Client: An arginine sits among exposed hydrophobic side chains on a helix of my target, a branched-chain amino acid ABC transporter from Neisseriaceae, possibly just one domain of it. How does my nanobody meet that surface?

Target: MSDYQQAQQQLTEMIDYLRTHQSTDCAAAEREDDDLVRLSLQQRILTPNDSTTIERIDQYYKKFFADKQA

Starting nanobody: DVQLVESGGGLVQAGGSLRLSCAASGFTFSSNIMYWGRQAPGKGREWVSGISADGSETAYASSVKGRFTISRDNAKNTLYLQMNNLKPEDTALYYCARPSSNIVPLDIDEFDHWGQGTQVTVSS

The predicted pose of the binder on its target:
Amino acid sequence: MSDYQQAQQQLTEMIDYLRTHQSTDCAAAEREDDDLVRLSLQQRILTPNDSTTIERIDQYYKKFFADKQA
Amino acid sequence: DVQLVESGGGLVQAGGSLRLSCAASGFTFSSNIMYWGRQAPGKGREWVSGISADGSETAYASSVKGRFTISRDNAKNTLYLQMNNLKPEDTALYYCARPSSNIVPLDIDEFDHWGQGTQVTVSS
Repeated sequence: MSDYQQAQQQLTEMIDYLRTHQSTDCAAAEREDDDLVRLSLQQRILTPNDSTTIERIDQYYKKFFADKQA
Repeated sequence: DVQLVESGGGLVQAGGSLRLSCAASGFTFSSNIMYWGRQAPGKGREWVSGISADGSETAYASSVKGRFTISRDNAKNTLYLQMNNLKPEDTALYYCARPSSNIVPLDIDEFDHWGQGTQVTVSS
């Protein structure tokens, strides 16, 4: 799987998580909605030659799911 | 050198409208994703809106969706933010930003160039 394909998969996984695990607290839900909007925009505009963004997505993905285990 | 210059801020009553402009120079504006952000006194920076390089894709923070519209004119190297139905909580320094090709919100430091900002003050 290319780095680009992996980044797209990582974005999909984070988007799916936010859609299925929404908080009941209003402030937290608003932040989750903002994250969903930003992740969805990133997924729509990401190109294979955007290597810096691909690397940042991988870093963000790892932090995103590490926090979920705590 | 890269310059981003915001204008159009001011004092407006709640319910009012303002249109912000951001003049860009020193880089290929039409090839860059652009953002509006804001910072209220005593608070951290907040992402407001983003727009793709060709203007075909837009996104908004939930606090401003339906009230603010981001746009760009690549022929004029200018980014815009139309703000309608303004509220006192919209009071902030508004700045345009060029990200380092990242729009994923990893933290507040994801933007590598900022304008100096334009102050928007919404009175009740």

Consultant: That is the target's Arg38, which, with Val37, lies against the nanobody's framework Trp47. The binder's Ile33, Glu57 and Ala59 cover target Leu41, Arg44 and Ile45, while its Ser62 hydrogen-bonds to target Glu30 and Asp34. From CDR3, Val104 and Leu106 reach target Gln42 and Tyr60. Numbering is sequential along each chain, with no antibody scheme. Every structure here is predicted, and every outcome is inferred from those models without measurement.

Client: What does the swap L106D do in CDR3?

Consultant: It is predicted to be tolerated, and the starting design remains our baseline. Aspartate keeps leucine's contact with target Tyr60 and adds a salt bridge to Lys63. Binder Pro105 gains contacts while Val104 leaves target Gln42, so gains and losses may cancel.

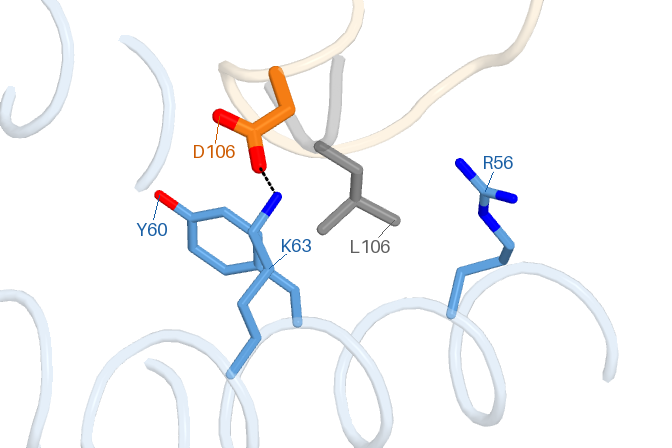
L106D near target Arg56, Tyr60 and Lys63, with the old side chain gray, the new one orange and target residues blue. Each close-up shows one of several predicted models, with close polar atoms joined by dashes; the text follows the consensus of the predictions, so the two can differ.

Client: And I103P/F111Y, in the same loop?

Consultant: The predicted effect is neutral, so neither is kept. Ile103 only grazes target Gln42, whereas proline rests against Arg56. Neither aromatic residue at 111 holds a lasting contact. Binder Glu46 also approaches target Asp34, and those like charges may offset any gain.

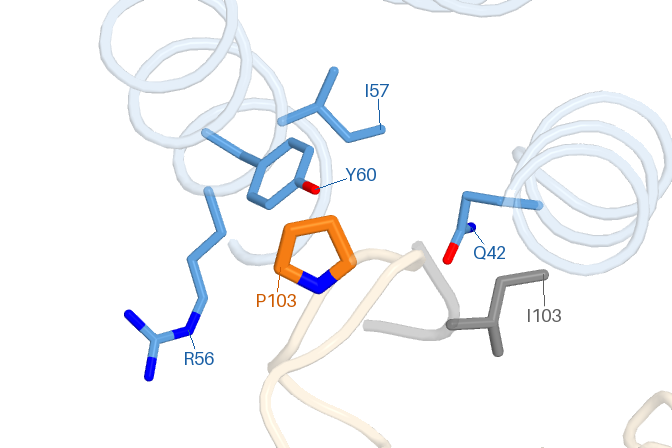
I103P with target Gln42, Arg56, Ile57 and Tyr60, the old binder overlaid on the new pose.

Client: What about G50I in CDR2?

Consultant: This is predicted to improve binding and becomes the baseline. Glycine hardly reaches target Leu41, but isoleucine fits against both Leu41 and Arg38. Arginine's stalk is hydrocarbon, so a nonpolar side chain suits the pair. Filling this space apparently outweighs the loss of binder Thr58's backbone hydrogen bond to target Arg44.

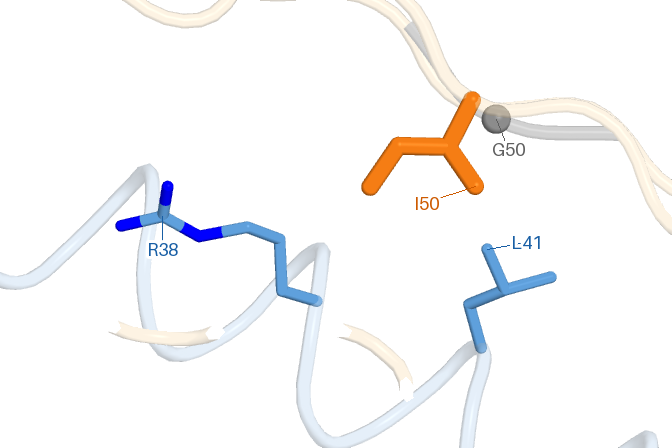
G50I beside target Arg38 and Leu41.

Client: How does E57W fare, also in CDR2?

Consultant: It is predicted to impair binding and is dropped. Glu57 lies against target Leu41 and Ile45 and forms a salt bridge with Arg44. The tryptophan design has no reliably modelled pose, so blaming the missing charge is only an inference.

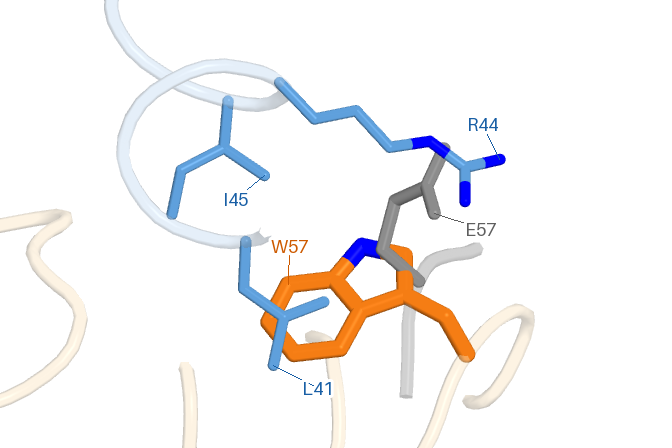
E57W with target Leu41, Arg44 and Ile45.

Client: What happens with D107E in CDR3?

Consultant: Predicted binding is about the same, and Asp107 stays. Aspartate has no consistent partner here, while the longer glutamate reaches target Lys63. That salt bridge may be worth little because water competes for both charges.

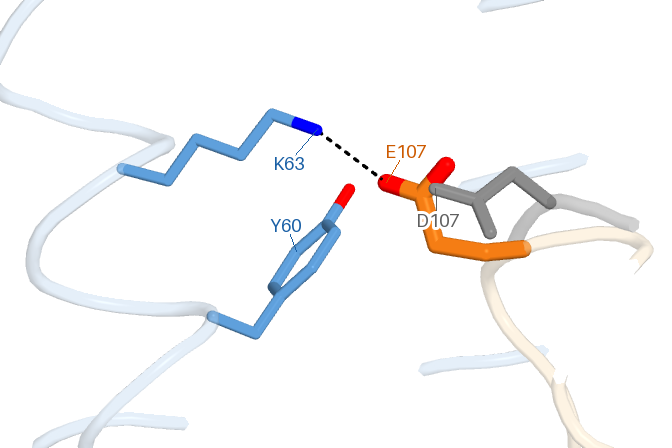
D107E near target Tyr60 and Lys63.

Client: And I103S?

Consultant: This swap is predicted to be advantageous, and it joins G50I in the baseline. Isoleucine leans on target Thr53 and Arg56; serine touches Thr53 and hydrogen-bonds to it. Binder Val104 also gains target Ile45, and the backbone of binder Pro105 bonds to target Arg38. The small polar residue may help CDR3 settle against the helix.

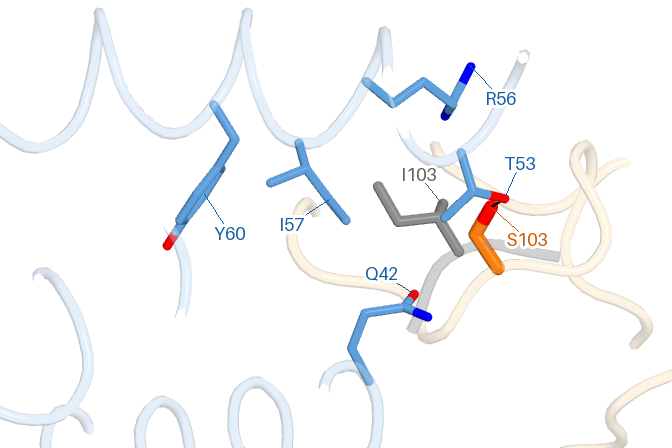
I103S among target Gln42, Thr53, Arg56, Ile57 and Tyr60.

Client: What does L106P do to that design?

Consultant: It is predicted to diminish binding, so Leu106 stays. Leucine now covers target Arg38, Leu39 and Tyr60, whereas proline merely brushes Arg38. Binder Ser103 and Val104 also lose target Thr53 and Ile45, respectively. A rigid proline directly after Pro105 probably shifts this stretch of loop.

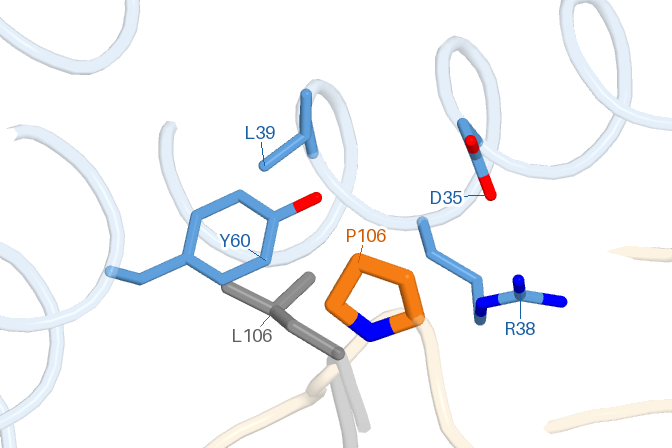
L106P with target Asp35, Arg38, Leu39 and Tyr60.

Client: How about T58A/A59D in CDR2?

Consultant: The predicted effect is negative, and both are discarded. Thr58's backbone bond to target Arg44, present again in this baseline, disappears. Position 59 trades contact with target Leu41 for Val37 and a salt bridge to Arg44, while binder Ser103 loses its hydrogen bond to target Thr53. Either swap could be responsible.

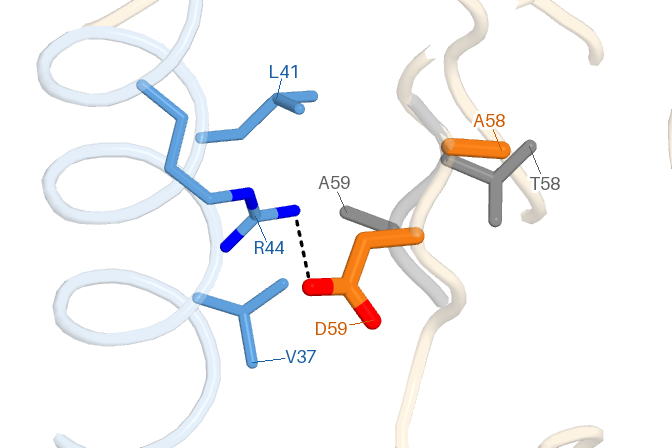
T58A/A59D beside target Val37, Leu41 and Arg44.

Client: What does E57W give on the present baseline?

Consultant: It is predicted to be severely damaging, and Glu57 stays. Tryptophan touches target Leu41 and Ile45 but gives up glutamate's packing and salt bridge with Arg44. Binder Ile33, Trp47 and Ile50 also lose interactions, although Ser62 gains a hydrogen bond. A large ring seems a poor substitute for an acid beside this arginine.

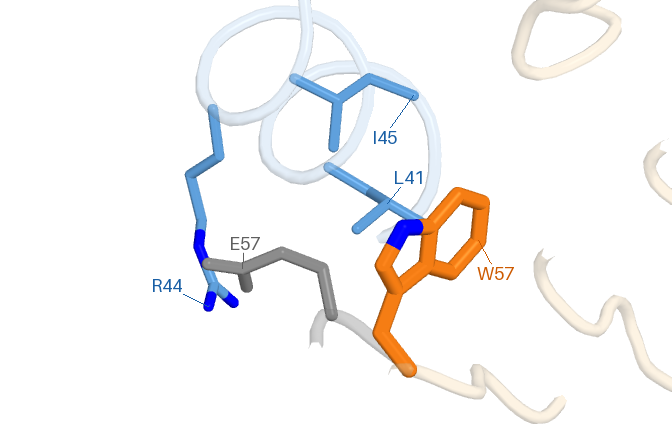
E57W near target Leu41, Arg44 and Ile45.

Client: And S100D in CDR3?

Consultant: It is predicted to be tolerated, leaving the baseline unchanged. Serine scarcely meets target Arg56, while aspartate forms a salt bridge with it. However, binder Glu110 loses its own bridge to that arginine, so one acid appears simply to replace another. Binder Val104 also slips off target Ile45.

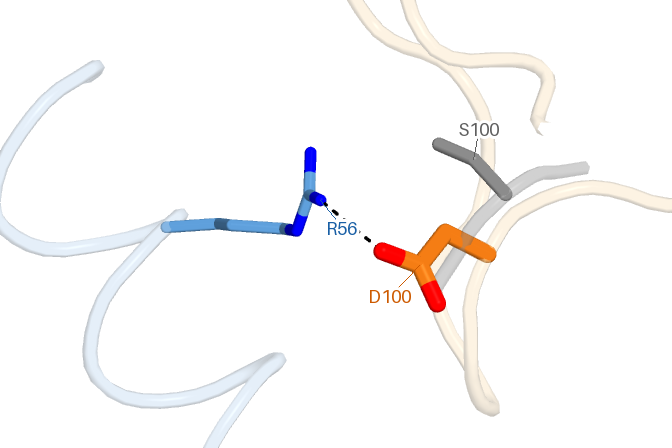
S100D with target Arg56.

Client: What comes of P105L/L106P?

Consultant: The pair is predicted to boost binding greatly and enters the baseline. Leu105 keeps the backbone bond to target Arg38 and adds side-chain contact with Gln42, Arg56, Ile57 and Tyr60. Pro106 covers target Arg38, Leu39 and Tyr60, as leucine does, plus Asp35. Binder Tyr35, Ser62 and Asn102 gain hydrogen bonds, while Trp47 and Ser103 lose theirs.

Since L106P alone is predicted to hurt, proline's value evidently depends on its neighbor. Leucine may anchor the loop while proline shapes it, but no design isolates P105L on the earlier loop.

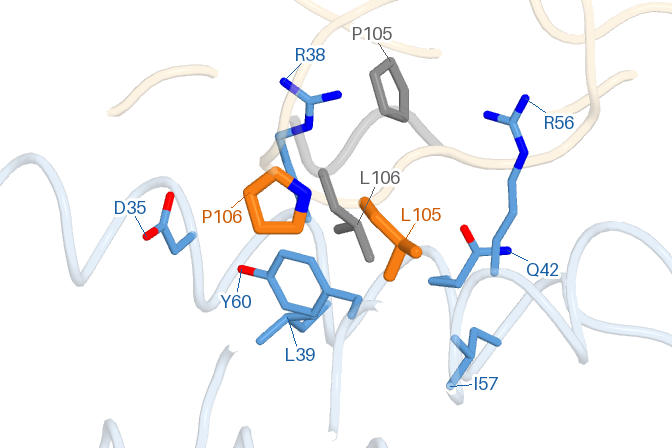
P105L/L106P among target Asp35, Arg38, Leu39, Gln42, Arg56, Ile57 and Tyr60.

Client: What if P106M follows?

Consultant: The predicted effect is strongly negative, so Pro106 stays. Methionine meets target Arg56 and abandons proline's patch of Asp35, Arg38, Leu39 and Tyr60. Binder Tyr35 and Leu105 both lose hydrogen bonds to target Arg38, suggesting that proline holds this version of the loop in register.

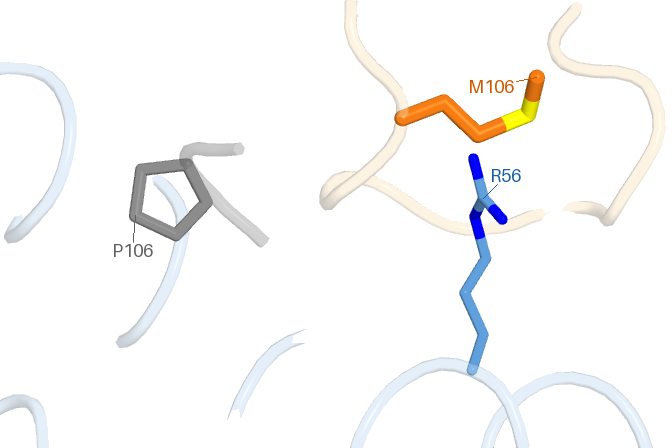
P106M with target Arg56, the old binder overlaid on the new pose.

Client: How does V104F compare?

Consultant: It is predicted to impair binding and is set aside. Phenylalanine retains valine's backbone bonds to target Arg38 and Gln42 and its contacts with Leu41 and Ile45, but no longer nestles against Gln42. Binder Tyr35 and Ser62 lose hydrogen bonds as Ser103 gains some. The ring may be bulky enough to displace its surroundings.

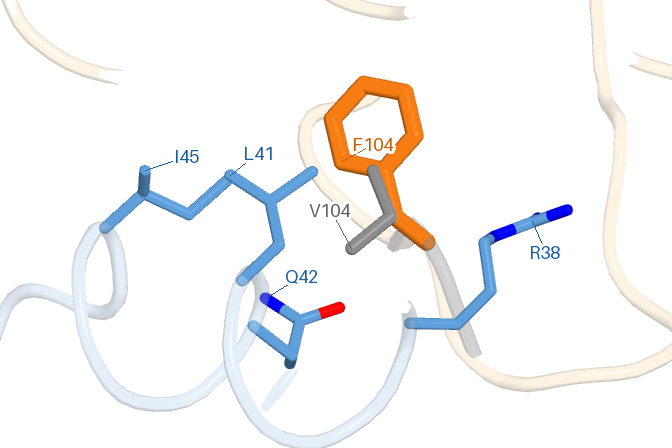
V104F beside target Arg38, Leu41, Gln42 and Ile45.

Client: And E57D?

Consultant: This is predicted to be tolerated, though the baseline keeps glutamate. The shorter acid loses target Ile45 but preserves the salt bridge with Arg44. Set beside the tryptophan designs, that suggests charge matters more here than hydrophobic contact.

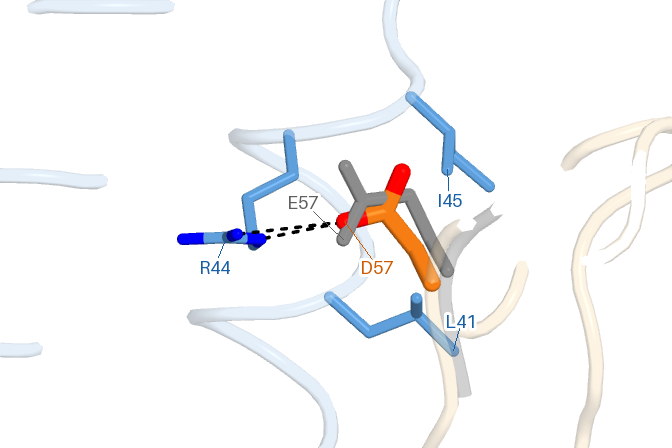
E57D with target Leu41, Arg44 and Ile45.

Client: What about N102Y in CDR3?

Consultant: The predicted effect is neutral, and Asn102 remains. Both residues bond to target Gln42 through the backbone, which probably explains why the side chain makes little difference.

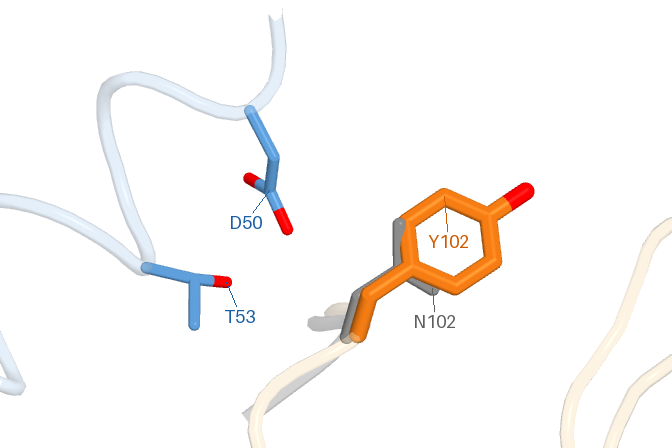
N102Y near target Asp50 and Thr53.

Client: What does L105G do?

Consultant: It is predicted to diminish binding and is not kept. Glycine preserves the backbone bond to target Arg38 but loses all of leucine's packing against Gln42, Arg56, Ile57 and Tyr60. That points to a contribution from the side chain itself, although glycine's flexibility could add to the cost.

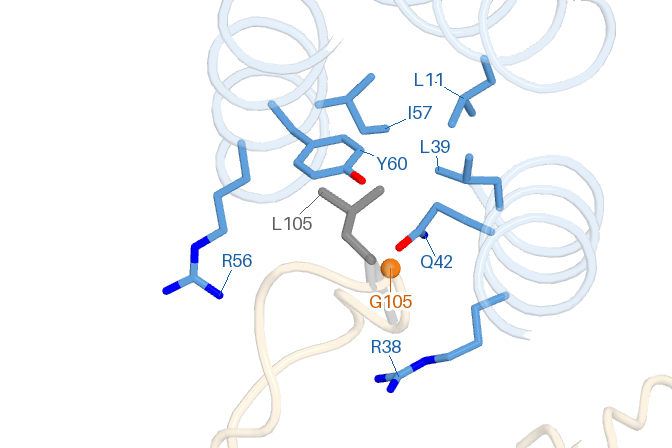
L105G among target Leu11, Arg38, Leu39, Gln42, Arg56, Ile57 and Tyr60.

Client: How does S103L fare?

Consultant: It is predicted to be tolerated, with no change of baseline. Serine now only skims target Gln42, Thr53 and Arg56, while leucine rests on Arg56. Binder Leu105 loses that same arginine, and nearby contacts reshuffle without apparent net benefit.

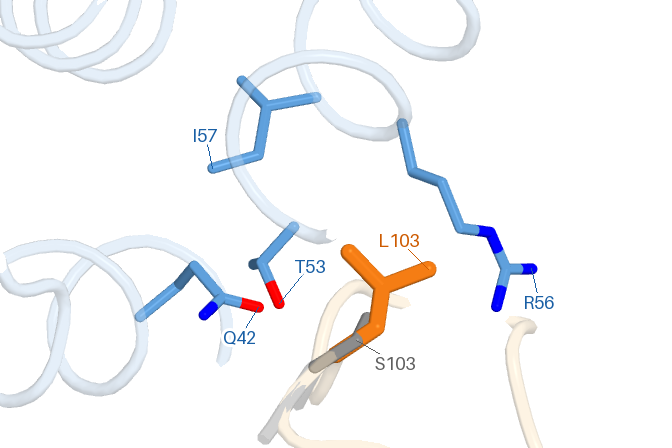
S103L with target Gln42, Thr53, Arg56 and Ile57.

Client: And E110D, further along CDR3?

Consultant: Predicted binding holds steady, and Glu110 stays. Either acid forms the salt bridge with target Arg56, whose long, flexible side chain presumably absorbs the difference in reach.

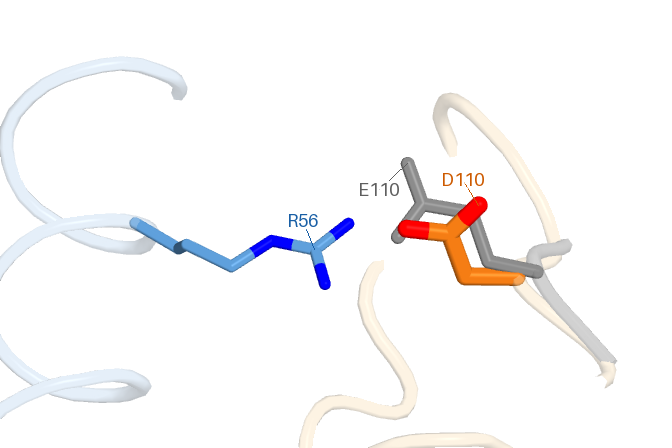
E110D beside target Arg56.

Client: What happens with S103H?

Consultant: It is predicted to be damaging, so serine is retained. Histidine presses on target Thr53 and Arg56, which serine hardly reaches, but binder Asn102 loses its backbone bond to target Gln42. Size alone cannot explain this, since leucine is tolerated; the ring's shape may nudge the loop aside.

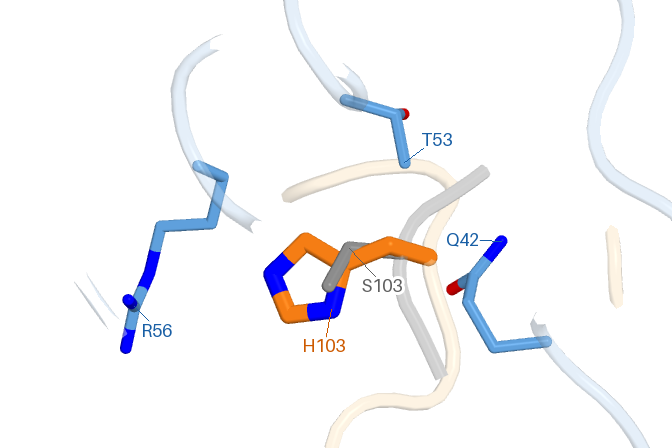
S103H near target Gln42, Thr53 and Arg56.

Client: Which design comes out best overall?

Consultant: The one carrying G50I/I103S/P105L/L106P. It is predicted to bind far better than the start, with a confidently modelled interface.

Final nanobody: DVQLVESGGGLVQAGGSLRLSCAASGFTFSSNIMYWGRQAPGKGREWVSIISADGSETAYASSVKGRFTISRDNAKNTLYLQMNNLKPEDTALYYCARPSSNSVLPDIDEFDHWGQGTQVTVSS

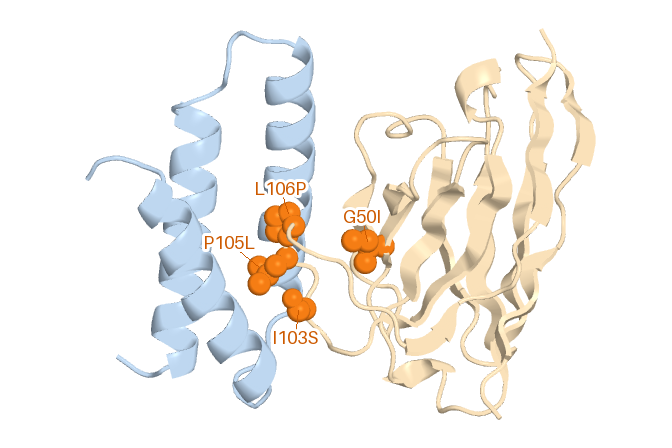
The whole final complex, with the target pale blue, the binder pale orange and side chains that differ from the start as orange spheres.

Client: So what does this target want from a binder?

Consultant: The predictions favor surrounding the target's Arg38 and covering the hydrophobic surface beside it. The binder's Trp47, Ile50 and Pro106 lie against that arginine, Tyr35 and the backbones of Val104 and Leu105 hydrogen-bond to it, and Asp109 pairs with its charge.

For packing, they favor an aliphatic side chain at binder position 50, a compact valine at 104 against target Leu41 and Ile45, and leucine followed by proline at 105 and 106 against target Tyr60. For charge pairing, either acid serves at binder positions 57 and 110, facing target Arg44 and Arg56. Serine suits binder position 103, where the final loop also accepts leucine, and position 102 contributes mainly through its backbone.

On the binder, the predictions argue against bulky rings at 57 or 104, histidine at 103, glycine at 105, methionine at 106, consecutive prolines at 105 and 106, and the T58A/A59D pair. Extra salt bridges to target Lys63 bring no predicted gain. Above all, they favor judging CDR3 neighbors together, because the same residue can fit or fail depending on what sits beside it.